The surface this binder has to hold is a mixed one. A small greasy patch, built from proline, leucine, isoleucine and methionine side chains, lies among charged groups, most of them acidic, with a lysine and an arginine close by. A binder therefore needs to cover the greasy part with hydrophobic or aromatic groups while giving the acids positive partners, all from the same few helical turns. The target is a death domain-containing protein from the sponge Amphimedon queenslandica; death domains are helical modules that commonly mediate protein-protein contacts. The binder is an 84-residue minibinder. Everything said here about structure and binding is computed, not measured at the bench.

Target sequence: MDGKPDMPDLLDWLQELVDWQTFALFLPKMEKHFVAIIDKNKVGDIPAQKIAMYDKWLRVCPEANWGHVIKALEKAKEEELVKKVKKKLGVMESVDESTGMKKL

Starting binder sequence: SPYLTEEEQREAVYDILSRLHNAKQTLRRRPLSAREVRRFNRQVNDVFDAIREAVRAGRPVDARALTARIDRIERAIARALAAQ

The two are predicted to dock like this:
């Protein structure tokens, strides 16, 4: 949960996220005007909007981690995505535990 | 210029990721056989994995090569849909 999210994992793991605006407003350091600008600039292009939102978040929140993503998904009532992200992280943690040295 | 700046490379990678996302949505929503969906998903996932590996290794992404790969995947999906 304290691992750093990156763009390919955010976009791939959160494939089913459509209401990205609600999710984004629960992320630390994400302000309403950032969301409004992205929403206005890329109308109808959900993956471009999600990429712009993740990119902005990662730049304004250098301490961003998967715990922040999970909490925001919970607050946005994205229960299936919460399960998916936890499952993906659990697989990564199992691999790390077995080797003892590798970091994510 | 024939060389991409760091910003131009980021934009190219984001375009590829957007297209990969769209390809997965097409595979979820359109009437292809389960076998075709598995085959195309594997191809799309391979491109995601290539980007993921490069990012985690701190290496530049080969944007030209990956753009060519997603171009071919998109065309193959379109042909399979047209054959339905």
């Amino acid at each position: 949960m304290d691992g750093k999210p990156d763009m390919p994992d955010l976009l791939d793991w959160l494939q089913e996220l459509v209401d990205w605006q609600t999710f984004a407003l629960f992320l630390p350091k994400m302000e309403k005007h950032f969301v409004a600008i992205i929403d206005k600039n890329k109308v109808g292009d959900i993956p471009a909007q999600k990429i712009a939102m993740y990119d902005k978040w990662l730049r304004v929140c250098p301490e961003a981690n998967w715990g922040h993503v999970i909490k925001a998904l919970e607050k946005a009532k994205e229960e299936e995505l919460v399960k998916k992200v936890k499952k993906k992280l659990g697989v990564m943690e199992s691999v790390d535990e077995s080797t003892g040295m590798k970091k994510l | 210029s024939p060389y991409l700046t760091e910003e131009e490379q980021r934009e190219a990678v984001y375009d590829i990721l957007s297209r990969l996302h769209n390809a997965k949505q097409t595979l979820r929503r359109r009437p292809l056989s389960a076998r075709e969906v598995r085959r195309f998903n594997r191809q799309v996932n391979d491109v995601f994995d290539a980007i993921r590996e490069a990012v985690r290794a701190g290496r530049p992404v080969d944007a030209r090569a990956l753009t060519a790969r997603i171009d071919r995947i998109e065309r193959a999906i379109a042909r399979a849909l047209a054959a339905q």

In the starting design, the binder's helices 1 and 2 do the work. On helix 1, Tyr14 and Leu17 cover target Met7, with Ile51 and Pro8 alongside; His21 sits by target Leu11, Gln15 and Pro47; and Lys24 and Arg28 form salt bridges with target Asp12 and Glu16. On helix 2, Phe48 and Ile51 lie against target Asp12 and Pro8, while Arg52 and Arg56 pair with target acids. This design is the first current lead.

## Lys24→Glu, Arg28→Lys, Arg52→Ala

This mutant changes two positions on binder helix 1 and one on helix 2. Seemingly, its predicted affinity for the target is far lower than that of the current lead, which stays in place. In the lead, Lys24 bridges to target Asp12 and rests on Gln15, Arg28 bridges to Glu16, and Arg52 bridges to both Asp9 and Asp12. The mutant's placement on the target is not modelled reliably, so its new contacts cannot be read. A likely factor is charge: Glu24 would put a negative group near an acid, and Ala52 has no charge to offer. The three changes cannot be separated.

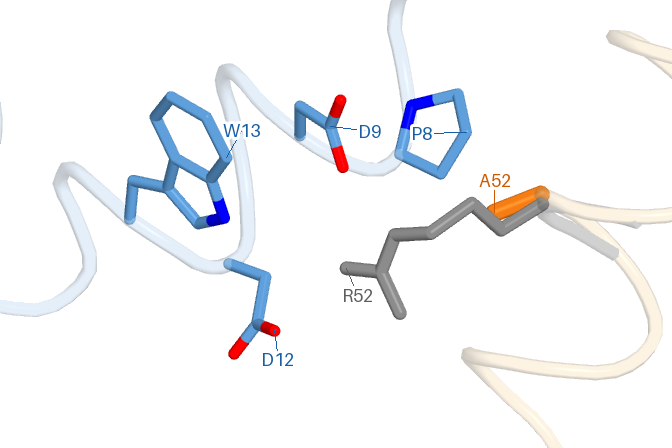
Arg52→Ala beside target Pro8, Asp9, Asp12 and Trp13, with the old side chain gray, the new one orange and the target's residues blue. In every panel, a dashed line is a polar contact in that particular model; the text follows the consensus of the predictions, so the two can differ.

## Arg10→Glu, Arg28→Lys, Arg52→Glu

Here Arg10 and Arg28 on helix 1 change along with Arg52 on helix 2. The combined substitution is predicted to reduce affinity for the target greatly, and the current lead is kept. Arg10 only grazes target Asp55 in the lead, whereas Arg28 and Arg52 hold salt bridges, to Glu16 and to Asp9 and Asp12. Again the model gives no dependable placement. Glu52 would probably repel the two aspartates that Arg52 attracts, but with three changes made together, that remains a suspicion.

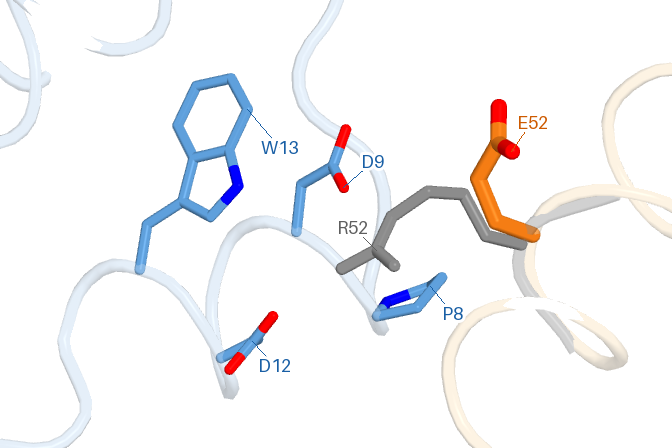
Arg52→Glu beside target Pro8, Asp9, Asp12 and Trp13.

## Leu81→Val

Leu81 is near the end of helix 3. Interface score for Leu81→Val against the target: likely about equal to the current lead's, and the lead is unchanged. Neither the leucine nor the valine has a steady contact with the target. The swap also keeps a hydrophobic side chain, only a slightly smaller one, which probably leaves the binder's own packing largely undisturbed.

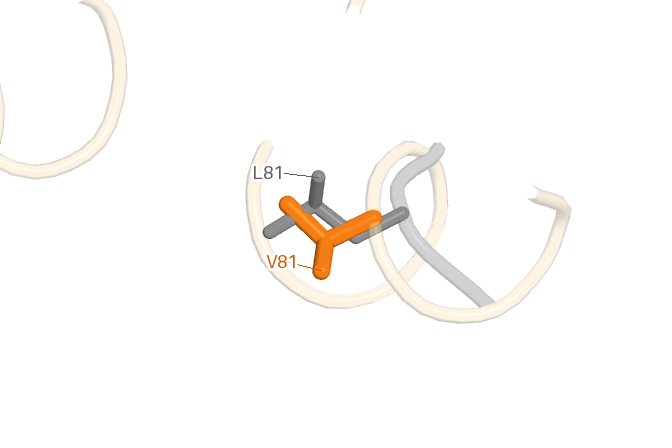
Leu81→Val, with no target residue close enough to be drawn.

## Arg56→Ala

Arg56 sits on helix 2, one turn beyond Arg52. Predicted binding after Arg56→Ala is worse than that of the current lead, so the arginine stays. In the lead it forms a salt bridge with target Asp9; alanine, short and uncharged, has no steady contact there. As this is the only change, the loss of that charge pairing is the likeliest reason.

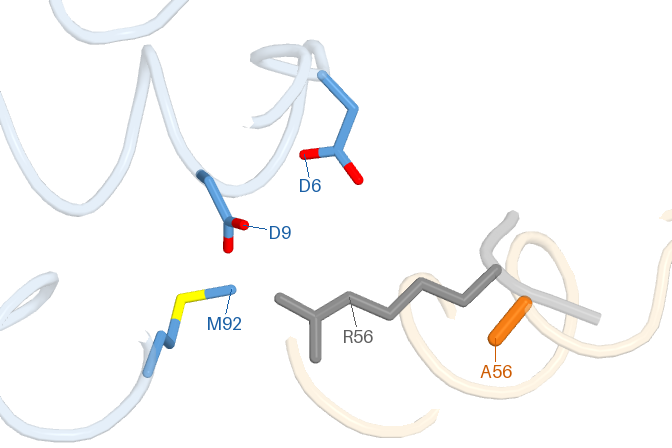
Arg56→Ala beside target Asp6, Asp9 and Met92.

## Lys24→His

This mutant changes Lys24 on helix 1 alone. Seemingly, its predicted affinity for the target is far lower than that of the current lead, which is retained. Lysine bridges to target Asp12 and lies on Gln15. Histidine still lies on Gln15 and adds a hydrogen bond to it, but the salt bridge is gone, and neighboring His21 loses its own backbone's hydrogen bond to Gln15. The new bond apparently does not repay the lost charge pairing with Asp12.

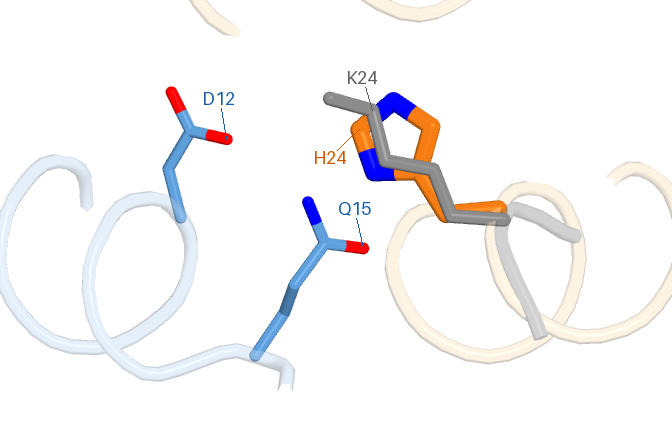
Lys24→His beside target Asp12 and Gln15.

## Leu17→Lys

Leu17 faces the greasy patch from the middle of helix 1. The Leu17→Lys substitution is predicted to reduce affinity for the target severely, and the current lead stands. The leucine rests against target Met7 and Pro8. With lysine, the model no longer places the binder with any certainty. The probable reason is polarity: a charged group is poorly suited to a spot where its neighbors are hydrophobic.

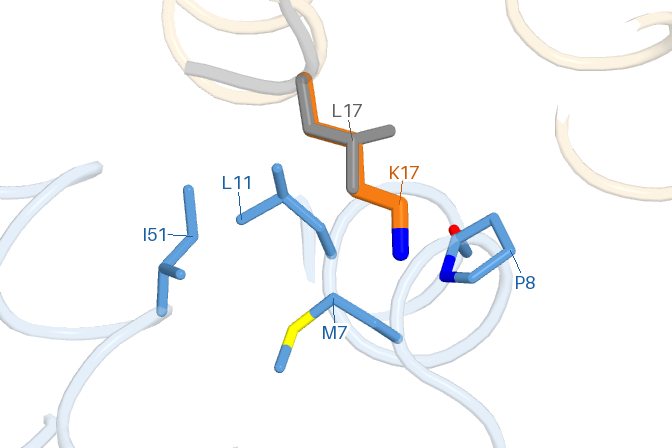
Leu17→Lys beside target Met7, Pro8, Leu11 and Ile51.

## His21→Tyr

Residue 21 is on helix 1, one turn after Leu17. Interface score for His21→Tyr against the target: likely better than the current lead's, so this mutant becomes the new lead. Histidine touches target Leu11, Gln15 and Pro47, and hydrogen-bonds to Lys50 and to the backbone of Gln15; its own backbone also bonds to Gln15. Tyrosine keeps all of this except that last bond, and it also lies against Lys50. Its larger aromatic side chain, still able to hydrogen-bond, plausibly covers this mixed spot more fully.

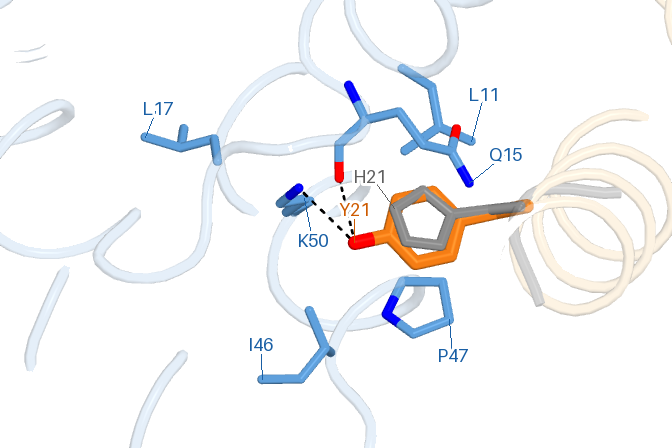
His21→Tyr beside target Leu11, Gln15, Leu17, Ile46, Pro47 and Lys50.

## Gln25→Glu, Phe48→Trp, Arg52→Ser

One helix 1 position and two on helix 2 change, on top of Tyr21. Predicted binding is worse than that of the current lead, which is kept. Gln25 trades a hydrogen bond to the backbone of target Gln15 for one to its side chain. Trp48 reaches Leu11 as well as Asp12, and hydrogen-bonds to the backbone of Pro8. Ser52, however, only skims Pro8 and Asp9, where Arg52 bridges to Asp9 and Asp12, and binder Ile51 loses its hold on Pro8. Serine carries no charge to replace the arginine's, a likely cost, though the mutant does not isolate it.

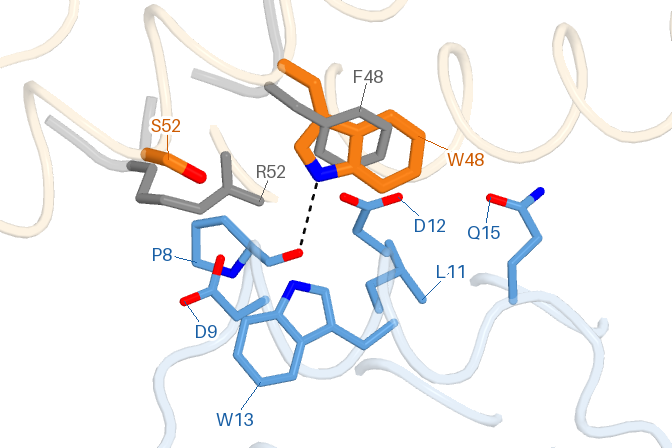
Phe48→Trp and Arg52→Ser beside target Pro8, Asp9, Leu11, Asp12, Trp13 and Gln15.

## Leu17→Val, Tyr21→Asn, Val55→Leu

Two helix 1 positions change together with Val55 on helix 2. Seemingly, this mutant's predicted affinity for the target is far lower than that of the current lead, which remains. In the lead, Leu17 covers target Met7 and Pro8, Tyr21 spans Leu11, Gln15, Pro47 and Lys50, and Val55 just brushes Asp6. No trustworthy placement emerges for the mutant. Asparagine lacks the aromatic surface of tyrosine, which may matter most, but the data cannot assign the blame.

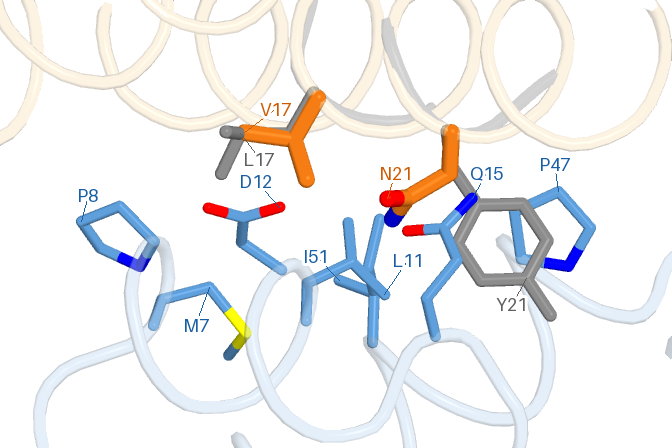
Leu17→Val and Tyr21→Asn beside target Met7, Pro8, Leu11, Asp12, Gln15, Pro47 and Ile51.

## Asp15→Ala

Asp15 is on helix 1, next to Tyr14 in sequence. The Asp15→Ala substitution is predicted to be roughly neutral with respect to affinity for the target, and the current lead is left as it is. Neither side chain has a steady contact with the target. Removing a charge here seems to matter little, probably because the residue is not part of the interface.

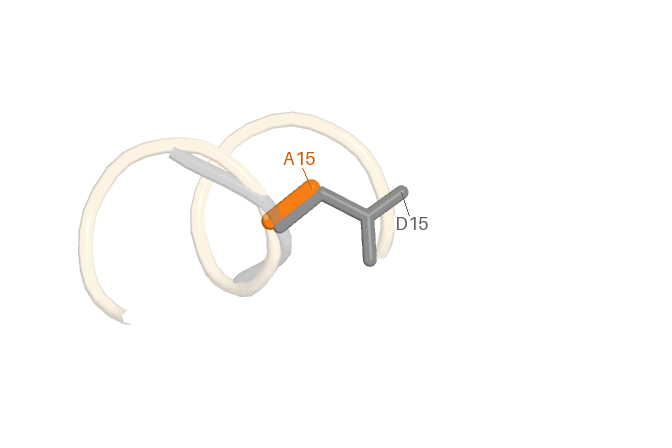
Asp15→Ala, with no target residue close enough to be drawn.

## Phe40→Tyr, Val55→Tyr, Ala63→Val

Two changes fall on helix 2 and one on helix 3. Interface score for this mutant against the target: likely better than the current lead's, and it takes over as the lead. Residues 40 and 63 have no steady target contact before or after. Residue 55 does change: valine merely brushes target Asp6, while tyrosine lies against both Asp6 and Pro8. The larger aromatic side chain is a reasonable explanation, but no mutant tests it without its two companions.

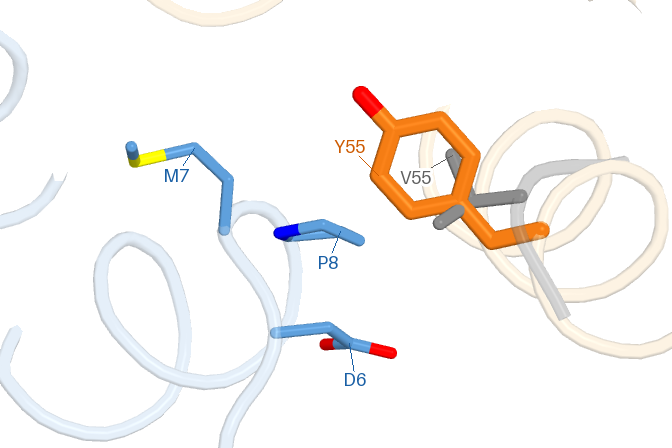
Val55→Tyr beside target Asp6, Met7 and Pro8.

## Glu7→Gly, Arg10→Lys, Tyr21→Lys

All three changes are on helix 1. Predicted binding is far worse than that of the current lead, which holds its place. Glu7 makes slight contact with target Arg59, and Arg10 sits near that same arginine, like charge to like, which lysine would not relieve. Tyr21 has the most to lose, with its broad contact across Leu11, Gln15, Pro47 and Lys50. The mutant has no reliable modelled placement. Lys21 would bring a positive charge towards Lys50, a plausible but unisolated problem.

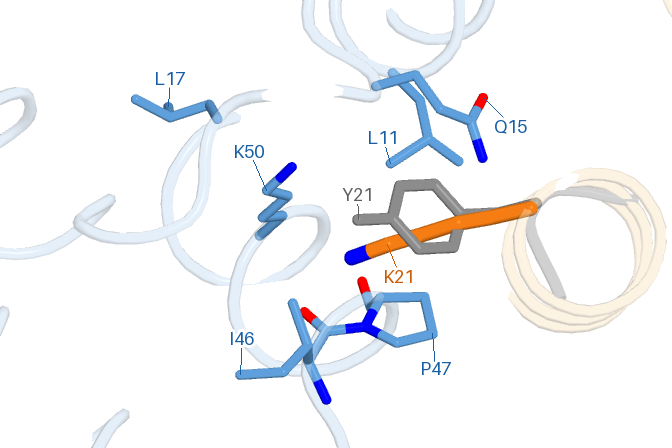
Tyr21→Lys beside target Leu11, Gln15, Leu17, Ile46, Pro47 and Lys50.

## Tyr14→Arg, Ser18→Met, Arg52→Met

Two helix 1 positions change with Arg52 on helix 2. Seemingly, this mutant's predicted affinity for the target is far lower than that of the current lead, which is carried forward. Tyr14 covers target Met7, Ile51 and Asp55 and hydrogen-bonds to Asp55; Ser18 lightly touches Leu11, Pro47, Ala48 and Ile51; Arg52 bridges to Asp9 and Asp12. The mutant's placement is too uncertain to interpret. Methionine cannot supply arginine's charge, which probably contributes, but the other two changes may matter as much.

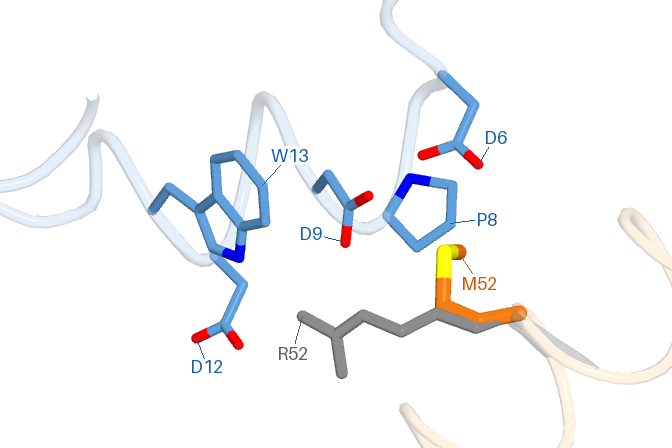
Arg52→Met beside target Asp6, Pro8, Asp9, Asp12 and Trp13.

## Ser18→Ile, Lys24→Asn, Phe48→Thr

This mutant alters two positions on helix 1 and one on helix 2. The combined substitution is predicted to reduce affinity for the target greatly, leaving the current lead in place. Ile18 gains firmer contact with target Ala48 and Ile51. Against that, Asn24 loses the salt bridge to Asp12, Thr48 loses contact with Pro8 and Asp12, and Tyr21 gives up its hydrogen bonds and its contact with Gln15. Arg28 gains a hydrogen bond to Gln15, and Arg56 a salt bridge to Asp9. On balance, the lost charge and aromatic surface probably outweigh these gains.

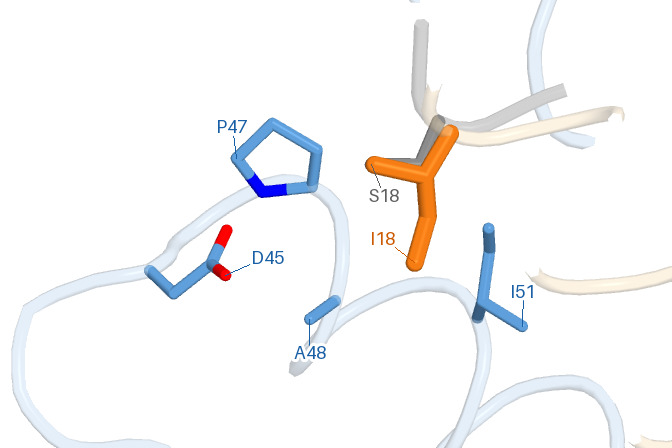
Ser18→Ile beside target Asp45, Pro47, Ala48 and Ile51.

## Tyr21→Asp, Arg28→Asn, Tyr55→Asp

Two helix 1 residues and one helix 2 residue change. Interface score for this mutant against the target: likely far worse than the current lead's, and the lead stays. Asp21 still touches target Leu11 and Pro47 but loses Gln15 and Lys50, despite carrying a charge opposite to the lysine's. Asn28 gains a hydrogen bond to Gln15, where Arg28 makes only light contact. Asp55 just skims Pro8 and no longer meets Asp6. Two small acids in place of two aromatic rings is the likely weakness, though the shares are unknown.

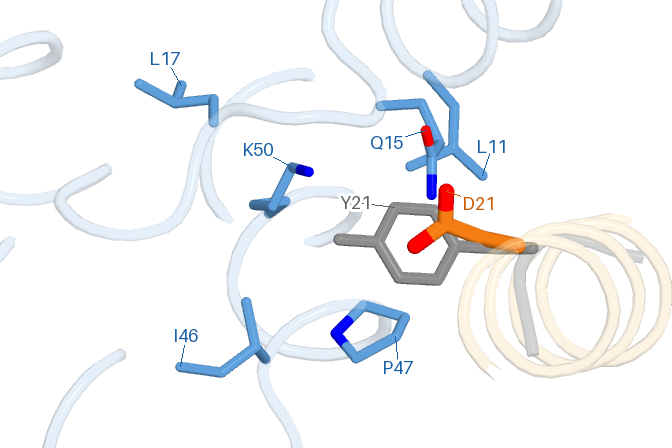
Tyr21→Asp beside target Leu11, Gln15, Leu17, Ile46, Pro47 and Lys50.

## Ser18→Ala, Tyr21→His, Ala54→Ser

This mutant returns residue 21 to histidine, with small changes at Ser18 on helix 1 and Ala54 on helix 2. Predicted binding is about on par with that of the current lead, which is not replaced. His21 gives up contact with target Lys50 but still hydrogen-bonds to it, and its backbone regains a bond to Gln15. Arg28 also recovers a salt bridge to Glu16. Ala18 keeps most of serine's light contact, and residue 54 has none. The regained contacts may offset the loss of tyrosine.

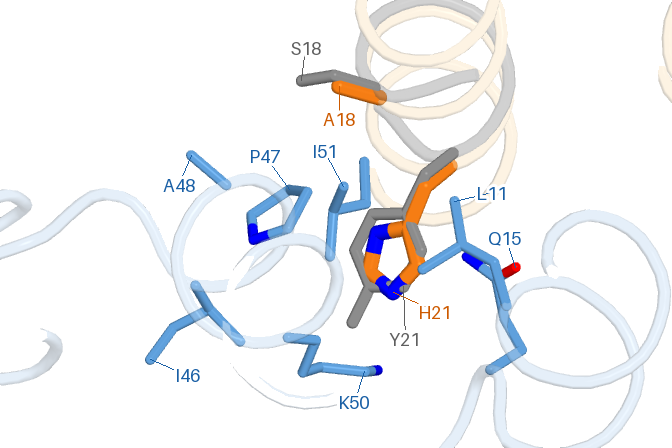
Ser18→Ala and Tyr21→His beside target Leu11, Gln15, Ile46, Pro47, Ala48, Lys50 and Ile51.

## Arg10→Tyr, Arg28→Trp, Phe48→Leu

Two helix 1 arginines become aromatic, and Phe48 on helix 2 becomes leucine. Seemingly, this mutant's predicted affinity for the target is far lower than that of the current lead, which is unchanged. Arg10 sits near target Arg59, Arg28 lightly touches Gln15 and Glu16, and Phe48 lies against Pro8 and Asp12. The model cannot place the mutant dependably. Removing the like charge at residue 10 does not rescue it, and the contacts do not show which change does the harm.

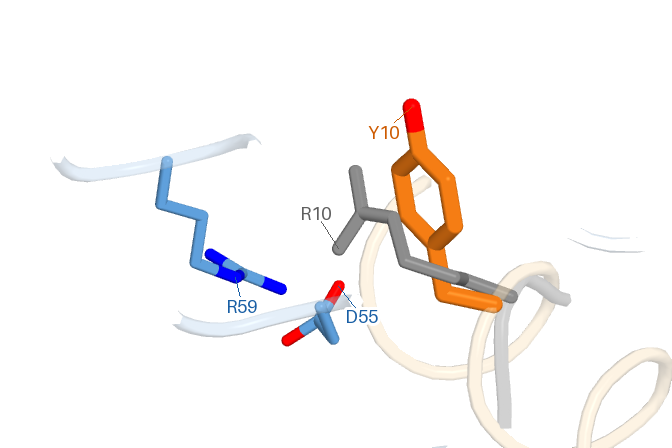
Arg10→Tyr beside target Asp55 and Arg59.

## The final design

The overall best is the lead that carries His21→Tyr, Phe40→Tyr, Val55→Tyr and Ala63→Val. It is predicted to bind far better than the starting design, with a confidently modelled interface.

Final binder sequence: SPYLTEEEQREAVYDILSRLYNAKQTLRRRPLSAREVRRYNRQVNDVFDAIREAYRAGRPVDVRALTARIDRIERAIARALAAQ

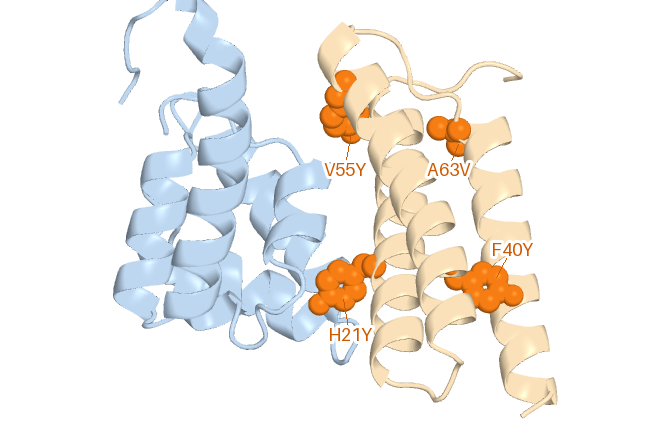
The whole final complex, with the target in pale blue, the binder in pale orange and the side chains that differ from the start as orange spheres.

## What this target wants from a binder

The predictions favor a binder that matches the target's greasy patch and its acids separately. For the patch, they favor a hydrophobic side chain at position 17, against target Met7 and Pro8; lysine there is strongly disfavored even as a lone change. Tyr14 and Phe48 belong to the same surface, and every mutant that alters either one fares worse, though always with other changes present.

For the acids, position 24 wants a lysine facing target Asp12, since histidine alone costs a great deal. Position 52 appears to want arginine for Asp9 and Asp12: alanine, glutamate, serine and methionine all appear in weaker mutants, but never alone. Arg56 helps in the starting design, although its bridge to Asp9 is not among the final design's main contacts. Arg28 is harder to judge, as its changes always come in company.

Position 21 favors a ring that can also hydrogen-bond. Tyrosine improves on histidine when changed alone, yet histidine holds even in a later combination, so the advantage may depend on context. Asparagine, lysine and aspartate there all appear in much weaker mutants. At position 55, tyrosine is promising against Asp6 and Pro8, with the credit still shared.

What to avoid, then, is a charge set against the greasy patch, or the loss of a positive group that faces an acid. Positions without target contact, such as 15 and 81, tolerate the mild changes tried, and offer little obvious leverage on binding.